The binder covered a broad surface of its target, a lipocalin/cytosolic fatty-acid-binding domain protein from Spirurina. That surface included two short helices, several loops and exposed strand edges, with oily patches among polar and charged side chains. The 85-residue minibinder met it with four helices and a long strand that paired with target strands on either side.

Target sequence: MDDFADFDKLLGKWAYESSDNFDNYMKHVGVGLITRKMACAQKPTLIITRDENKIKIVTESTFKTIVLEFELGKEFDETTGDGRKMKSIFFMENGKLIQEQKKINPEDKDSRFERYVDENGTFVIVCTSIFLST

Starting binder: DYAKEFKRLAKKAAKVDKKFEKEGAEALTDDEMEAAEIYGDMLMQQAVAGGSKALSDYLAENGTVKFRMRPATEDDFAAIKKKRQ

Backbone model:
């Protein structure tokens, strides 16, 4: 388990700037042109704080606030923004905060998120599937 | 309730997009544009905050999705509070 020195680089308040492949995702699931343009114009915010071992990630949009609270290396029950129940764990790997969501409902799929601050001070989130989930 | 509102707005946004295709941007009302905006905001927030079933299904067979966030300003939070009215 990485120490908090690497994690603490993520602390702060962040706002959406740009994305890769999010428009293609929306096209794939049938979202129309106007809605896709509106989605890409939004600027949700993300606030990351830590109090000792307790980490909190707060994501705000114009409609709702989503709060995640966790400790590194400790599995917890996550209810996602869309209501899925997941067994989730956060840990540090190679300077990145890794989130693994493991399905509880067989119809759901495992997911992996990587969060880090790059050399330009940009907070990056990479959404991917976990280890070529089968 | 978030799940109910998400479904309602998904249907409304689909109608807005269809109307745009047939009649162009001039035909859209402020309420229709707002519905598409709110639904788009919810899609973005879900993806950033931990994904959704649809995103998870997409990623299982298709590449990755990446977001870049900059340091937030006071104006970013003020804009969110204003729109939540």
């Amino acid at each position: 388990m990485d120490d908090f020195a690497d994690f603490d680089k993520l602390l702060g308040k962040w706002a959406y700037e740009s994305s890769d492949n999010f428009d293609n995702y929306m096209k794939h699931v049938g979202v129309g042109l106007i809605t896709r343009k509106m989605a890409c114009a939004q600027k949700p915010t993300l606030i990351i704080t830590r109090d000792e071992n307790k980490i909190k990630i707060v994501t705000e949009s114009t409609f709702k606030t989503i709060v995640l609270e966790f400790e590194l290396g400790k599995e917890f029950d996550e209810t996602t923004g869309d209501g899925r129940k997941m067994k989730s764990i956060f840990f540090m790997e190679n300077g990145k905060l890794i989130q693994e969501q493991k399905k509880i409902n067989p119809e759901d799929k495992d997911s992996r998120f990587e969060r880090y601050v790059d050399e330009n001070g940009t907070f990056v989130i990479v959404c991917t599937s976990i280890f070529l989930s089968t | 309730d978030y799940a109910k509102e998400f479904k309602r707005l998904a249907k409304k946004a689909a109608k807005v997009d269809k109307k745009f295709e047939k009649e162009g941007a001039e035909a859209l009302t402020d309420d229709e544009m707002e519905a598409a905006e709110i639904y788009g905001d919810m899609l973005m927030q879900q993806a950033v905050a931990g994904g959704s079933k649809a995103l998870s299904d997409y990623l299982a067979e298709n590449g990755t999705v990446k977001f870049r966030m900059r340091p937030a300003t006071e104006d970013d939070f003020a804009a969110i509070k204003k729109k939540r009215q």

Every structure and every shift in binding described here was computed, and none was checked by experiment. Each round edited the incumbent, the best binder so far, and was compared with it.

## Round 1: Positions 43 and 56

Changing leucine 43 to isoleucine and serine 56 to alanine left computed binding about level. The branched side chain at 43 traded the target's Val31 for Phe22 and Met26, one oily contact surface for another. Alanine, lacking a hydroxyl, lost the hydrogen bond to target Ser111. The starting design remained the incumbent.

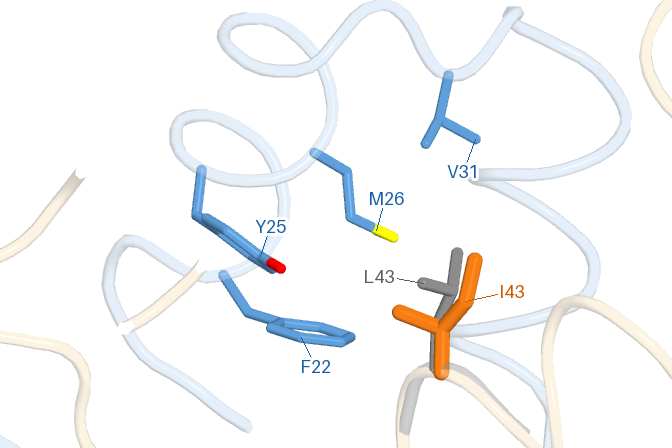
Leucine 43 to isoleucine near target Phe22, Met26 and Val31, with the old side chain gray, the new one orange and target residues blue. The close-ups each come from a single predicted structure, whose polar contacts are dashed; only those that persist from model to model count as bonds in the text.

## Round 2: Positions 41, 55 and 67

Aspartate 41 to alanine, leucine 55 to phenylalanine and phenylalanine 67 to leucine were together favored by the calculation. In the binder's third helix, Leu55 had touched only the target's Tyr25, whereas Phe55 also reached Phe22 and Cys127. On the strand, Leu67 kept its backbone pairing with target Ile125 but withdrew from several neighbors, including that same Phe22 and Cys127. The new ring may have taken over space the old one vacated.

Ala41 gave up hydrogen bonds to target Thr62, but also removed a charge that may have been costly to bury. No edit could be credited alone, and all three were carried forward.

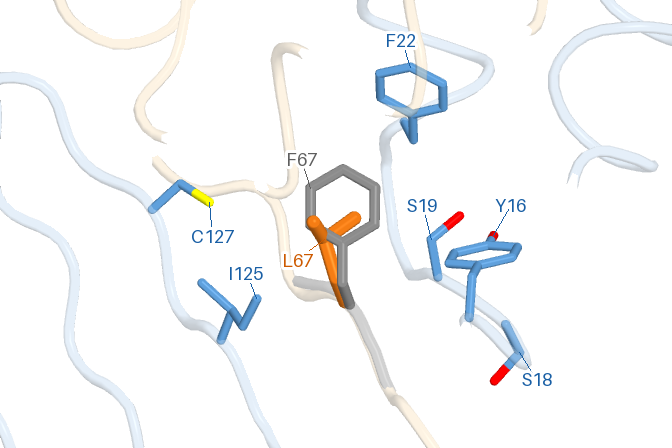
Phenylalanine 67 to leucine among target Tyr16, Phe22, Ile125 and Cys127.

## Round 3: Positions 51, 56 and 72

Computed binding went down with glycine 51 to arginine, serine 56 to lysine and alanine 72 to tyrosine. Arg51 formed a salt bridge with target Glu78, but lost glycine's backbone hydrogen bond to target Arg84. Lys56 brought a positive charge close to that arginine, while Tyr72 added contact with target Thr45. Repulsion or the loss of a flexible loop glycine may have outweighed the gains, and the edits were dropped.

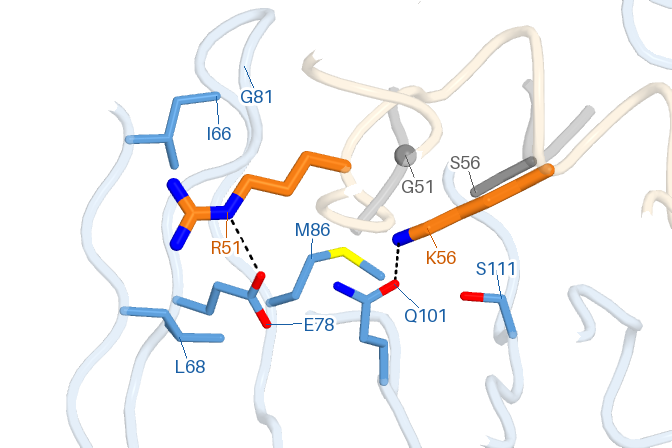
Glycine 51 to arginine and serine 56 to lysine, with target Glu78, Gly81, Gln101 and Ser111.

## Round 4: Positions 28, 70 and 84

The calculation disfavored leucine 28 to isoleucine, arginine 70 to alanine and arginine 84 to aspartate, so the incumbent stayed. Position 28 had no lasting target contact either way. Ala70 kept its strand pairing but no longer lay against target Ala15 and Glu17. Asp84 lost all of arginine's steady contacts, including a salt bridge to target Glu60. Removing positive charges beside these glutamates was a plausible cost.

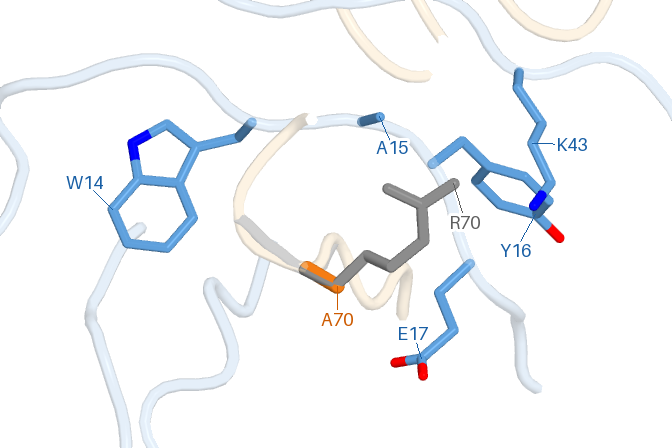
Arginine 70 to alanine beside target Ala15 and Glu17.

## Round 5: Positions 28 and 58

Leucine 28 to alanine and tyrosine 58 to isoleucine made little difference to computed binding and were not kept. Position 28 again lay clear of the target. Ile58 lost tyrosine's hydrogen bond to target Asn21 and its contact with Asn24, but still covered Tyr25 and His28, which may have been enough.

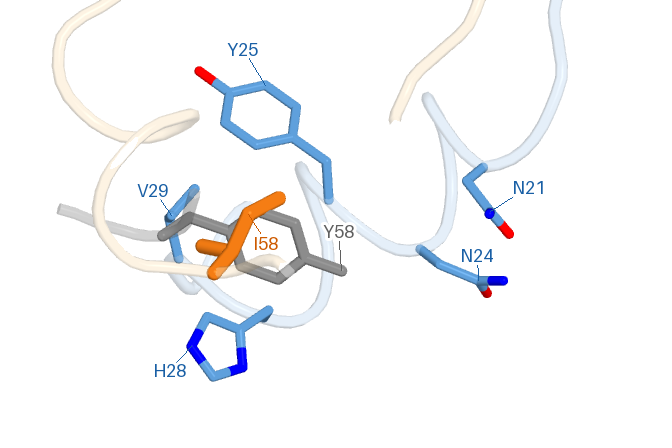
Tyrosine 58 to isoleucine near target Asn21, Asn24, Tyr25 and His28.

## Round 6: Positions 64 and 66

With threonine 64 to phenylalanine and lysine 66 to glycine, computed binding held steady. The side chains lost contact with target Thr128 and Val124, respectively, yet the backbone hydrogen bonds to target Asn21 and Asp20 survived. This stretch seemed to rely mainly on its backbone. Neither edit was adopted.

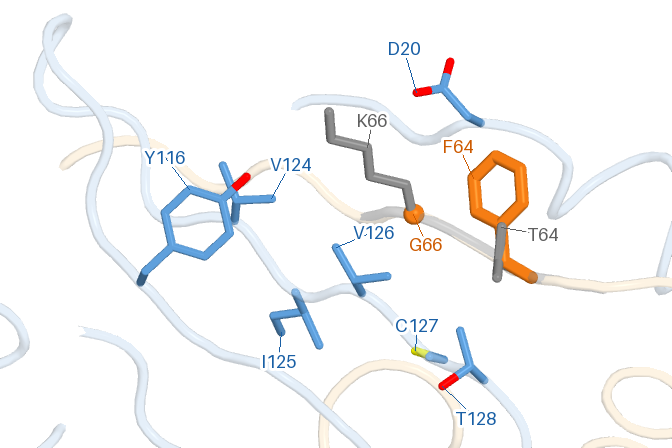
Threonine 64 to phenylalanine and lysine 66 to glycine, with target Asp20, Val124 and Thr128.

## Round 7: Positions 39, 67 and 68

Tyrosine 39 to asparagine, leucine 67 to asparagine and arginine 68 to histidine were neither favored nor disfavored by the calculation. Asn39 only grazed target Thr35, where tyrosine had rested. Asn67 exchanged oily contact with target Ile125 for a hydrogen bond to Ser19. His68 lost the salt bridge to target Asp20 and the side-chain bond to Ser18. Both strand positions kept their backbone pairing, perhaps cushioning the losses. The incumbent stood.

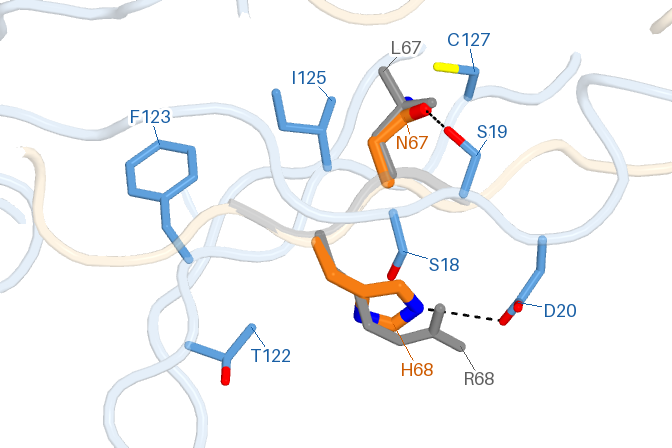
Leucine 67 to asparagine and arginine 68 to histidine, with target Ser18, Ser19, Asp20 and Ile125.

## Round 8: Positions 20 and 43

Computed binding barely moved after phenylalanine 20 to aspartate and leucine 43 to isoleucine. In the binder's first helix, Asp20 still touched the target's Ile34 but lost Leu33, suggesting that the ring was dispensable. Ile43 met target Met26 and Val31, just as the incumbent's leucine did. Both edits were set aside.

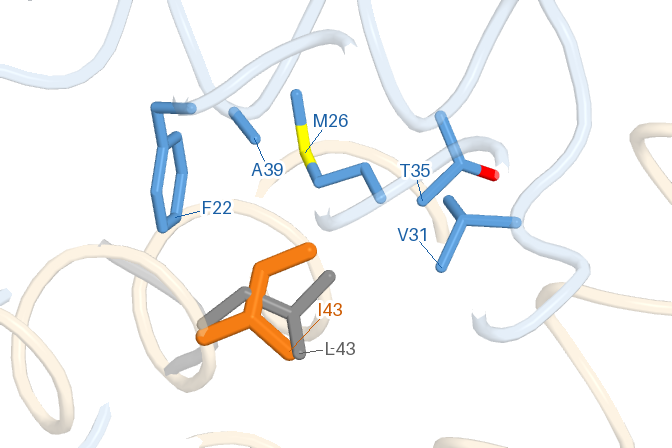
Leucine 43 to isoleucine beside target Met26 and Val31.

## Round 9: Positions 17, 59 and 70

Aspartate 17 to leucine, leucine 59 to isoleucine and arginine 70 to phenylalanine sent computed binding down and were discarded. Binder Asp17 had hydrogen-bonded to the backbone of target Gly32, Ile34 and Thr35, and to the Thr35 side chain. A carboxylate suits such a site at the start of a helix, and leucine could only lean on Ile34. Ile59 preserved its contacts, while Phe70 lay against target Glu17 with no charge to complement it. Either lost charge may have mattered.

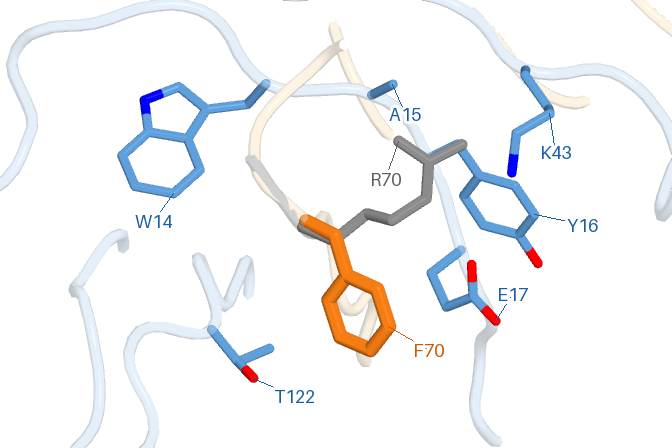
Arginine 70 to phenylalanine near target Ala15, Glu17 and Thr122.

## Round 10: Positions 17, 68 and 70

The combination of aspartate 17 to glutamate, arginine 68 to proline and arginine 70 to tyrosine was disfavored by the calculation. The binder's glutamate kept a similar hydrogen-bond network around target Thr35, so the strand edits seemed likelier causes. Proline has no backbone NH, and Pro68 lost the pairing with target Ser18 along with the salt bridge to Asp20. Tyr70 put a neutral ring beside the target's Glu17. None was carried forward.

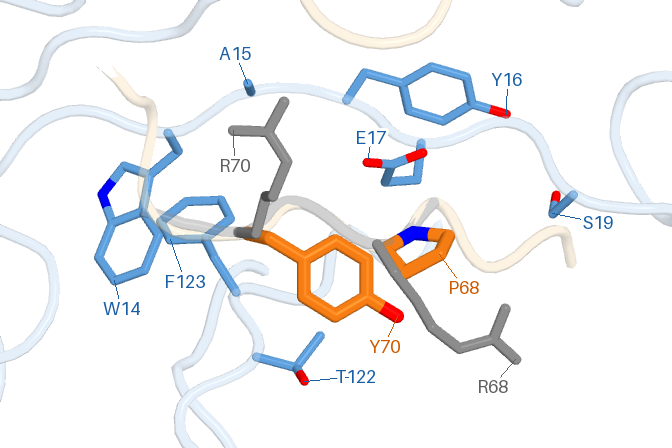
Arginine 68 to proline and arginine 70 to tyrosine, with target Glu17, Ser19 and Thr122.

## Round 11: Positions 36, 48 and 80

Alanine 36 to glutamine, valine 48 to tyrosine and isoleucine 80 to histidine lowered computed binding, leaving the incumbent in place. Gln36 gained a hydrogen bond to target Thr35. Tyr48 reached beyond target Thr59 to Pro44, Thr45 and Leu46, and His80 bonded to the backbone of target Lys43. These added contacts did not explain the decline, though crowding or burial of polar groups might have contributed.

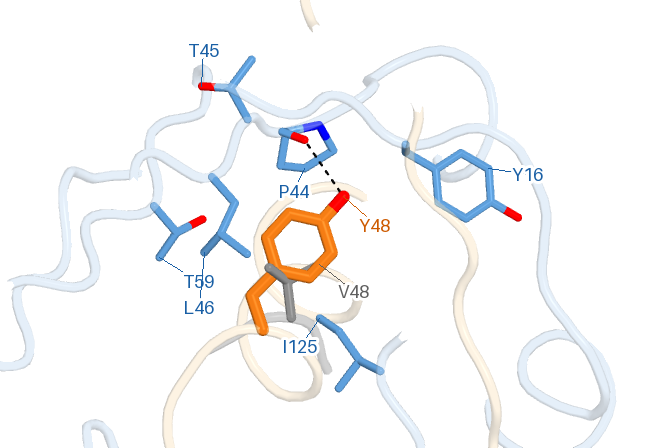
Valine 48 to tyrosine among target Pro44, Thr45, Leu46 and Thr59.

## Round 12: Positions 2, 37 and 69

The calculation was roughly indifferent to tyrosine 2 to phenylalanine, glutamate 37 to arginine and methionine 69 to glutamate. Phe2 shifted from the target's Phe63 region toward Asp82, and Arg37 added a hydrogen bond to target Thr62. Glu69 lost oily contact with target Trp14 and Leu46 but bonded to the Tyr16 backbone. Gains and losses may have canceled, and the edits were not retained.

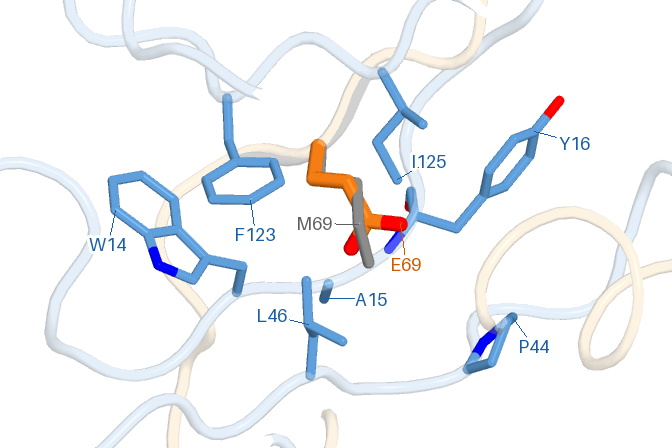
Methionine 69 to glutamate near target Trp14, Tyr16, Leu46 and Phe123.

## Round 13: Positions 48 and 62

Computed binding went up with valine 48 to isoleucine and asparagine 62 to arginine. One carbon larger than valine, Ile48 kept the contact with target Thr59 and the backbone bond to Arg115 while reaching Pro44 and Ile125. It plausibly filled an oily space without tyrosine's bulk or hydroxyl. Arg62 rested against target His28, which asparagine had only brushed. Either could have helped, and both joined the incumbent.

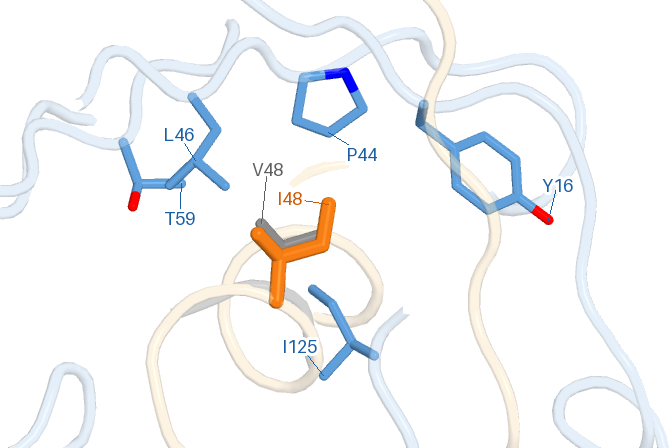
Valine 48 to isoleucine among target Pro44, Thr59 and Ile125.

## Round 14: Positions 37, 55 and 80

Glutamate 37 to lysine, phenylalanine 55 to leucine and isoleucine 80 to lysine were disfavored by the calculation and dropped. Lys37 touched target Met38 as before. Leu55 retreated to target Tyr25, leaving Phe22, Phe113 and Cys127. Lys80 gained a salt bridge to target Glu60 and a hydrogen bond to Thr45, but these apparently could not make up for the lost oily contacts.

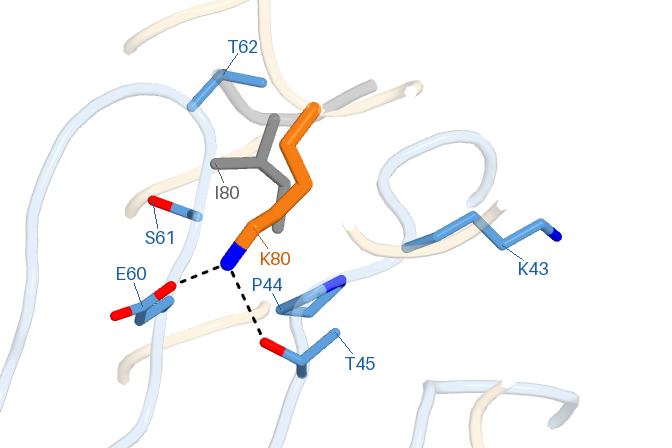
Isoleucine 80 to lysine near target Thr45, Glu60 and Thr62.

## Round 15: Positions 44 and 71

Computed binding stayed much the same with methionine 44 to isoleucine and proline 71 to tyrosine. Ile44 retained target Tyr16, Phe22 and Pro44 and added Ala39, while Tyr71 lay on target Trp14 as proline had. Both sites seemed to accept another hydrophobic shape. The incumbent was unchanged.

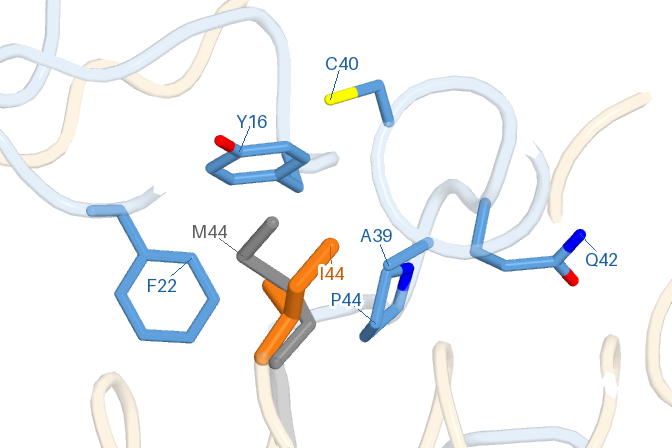
Methionine 44 to isoleucine among target Tyr16, Phe22, Ala39 and Pro44.

## Round 16: Positions 56, 58 and 70

Serine 56 to lysine, tyrosine 58 to methionine and arginine 70 to leucine brought computed binding down. Like serine in this incumbent, Lys56 hardly met the target. Met58 kept only target Tyr25, losing Asn21, Asn24 and His28. Leu70 again removed the positive charge beside target Glu17, a possible common thread with earlier declines. The edits were not kept.

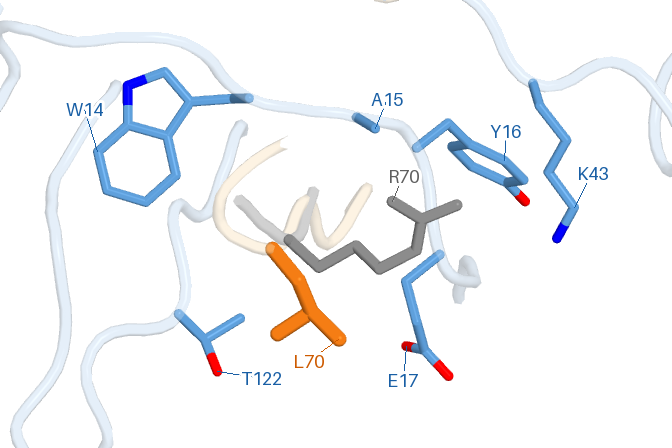
Arginine 70 to leucine near target Ala15, Glu17 and Thr122.

## Round 17: Positions 17 and 55

The calculation disfavored aspartate 17 to valine paired with phenylalanine 55 to leucine. Val17 lost the hydrogen bonds around target Gly32 and Thr35, and Leu55 again surrendered target Phe22, Phe113 and Cys127. Either loss could have explained the result, and both edits were discarded.

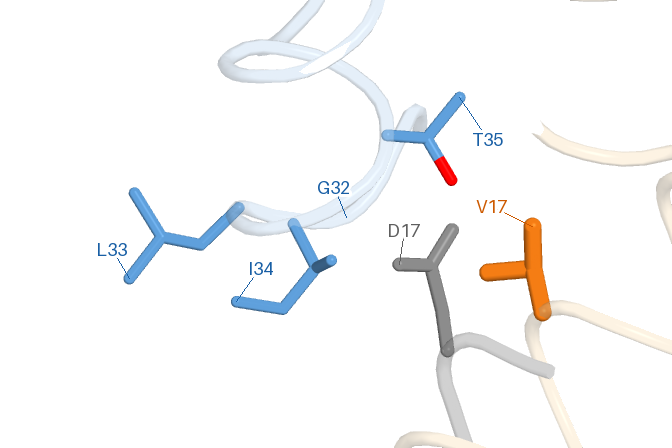
Aspartate 17 to valine beside target Gly32, Leu33, Ile34 and Thr35.

## What this target wanted

The best design came from round 13, with higher computed binding than the start and a confidently predicted interface. It carried Ala41, Ile48, Phe55, Arg62 and Leu67.

Final binder: DYAKEFKRLAKKAAKVDKKFEKEGAEALTDDEMEAAEIYGAMLMQQAIAGGSKAFSDYLAERGTVKLRMRPATEDDFAAIKKKRQ

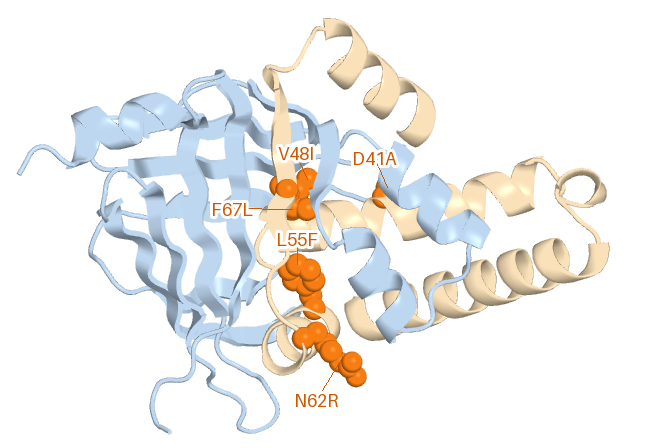
The final complex, with the target pale blue, the binder pale orange and side chains that differ from the start as orange spheres.

Because edits always came in groups, preferences at single positions remained inferences. The predictions favored an aromatic ring at binder position 55, against target Phe22, Tyr25, Phe113 and Cys127, and a medium-sized oily side chain at 48, between target Pro44, Thr59 and Ile125. These came with a small neutral residue at 41, arginine at 62 and leucine at 67.

The predictions also favored keeping a carboxylate at binder position 17 for the target helix around Thr35, and binder Arg70 and Arg84 near target Glu17 and Glu60. Along the binder strand from 65 to 70, backbone pairing appeared to count for more than most side chains, and oily residues could be exchanged at 43 and 44.

The choices to avoid were those seen only in disfavored designs, chiefly proline at 68, oily residues at 17, uncharged ones at 70, aspartate at 84, tyrosine at 48, arginine at 51, lysine at 56, and histidine or lysine in place of the binder's Ile80.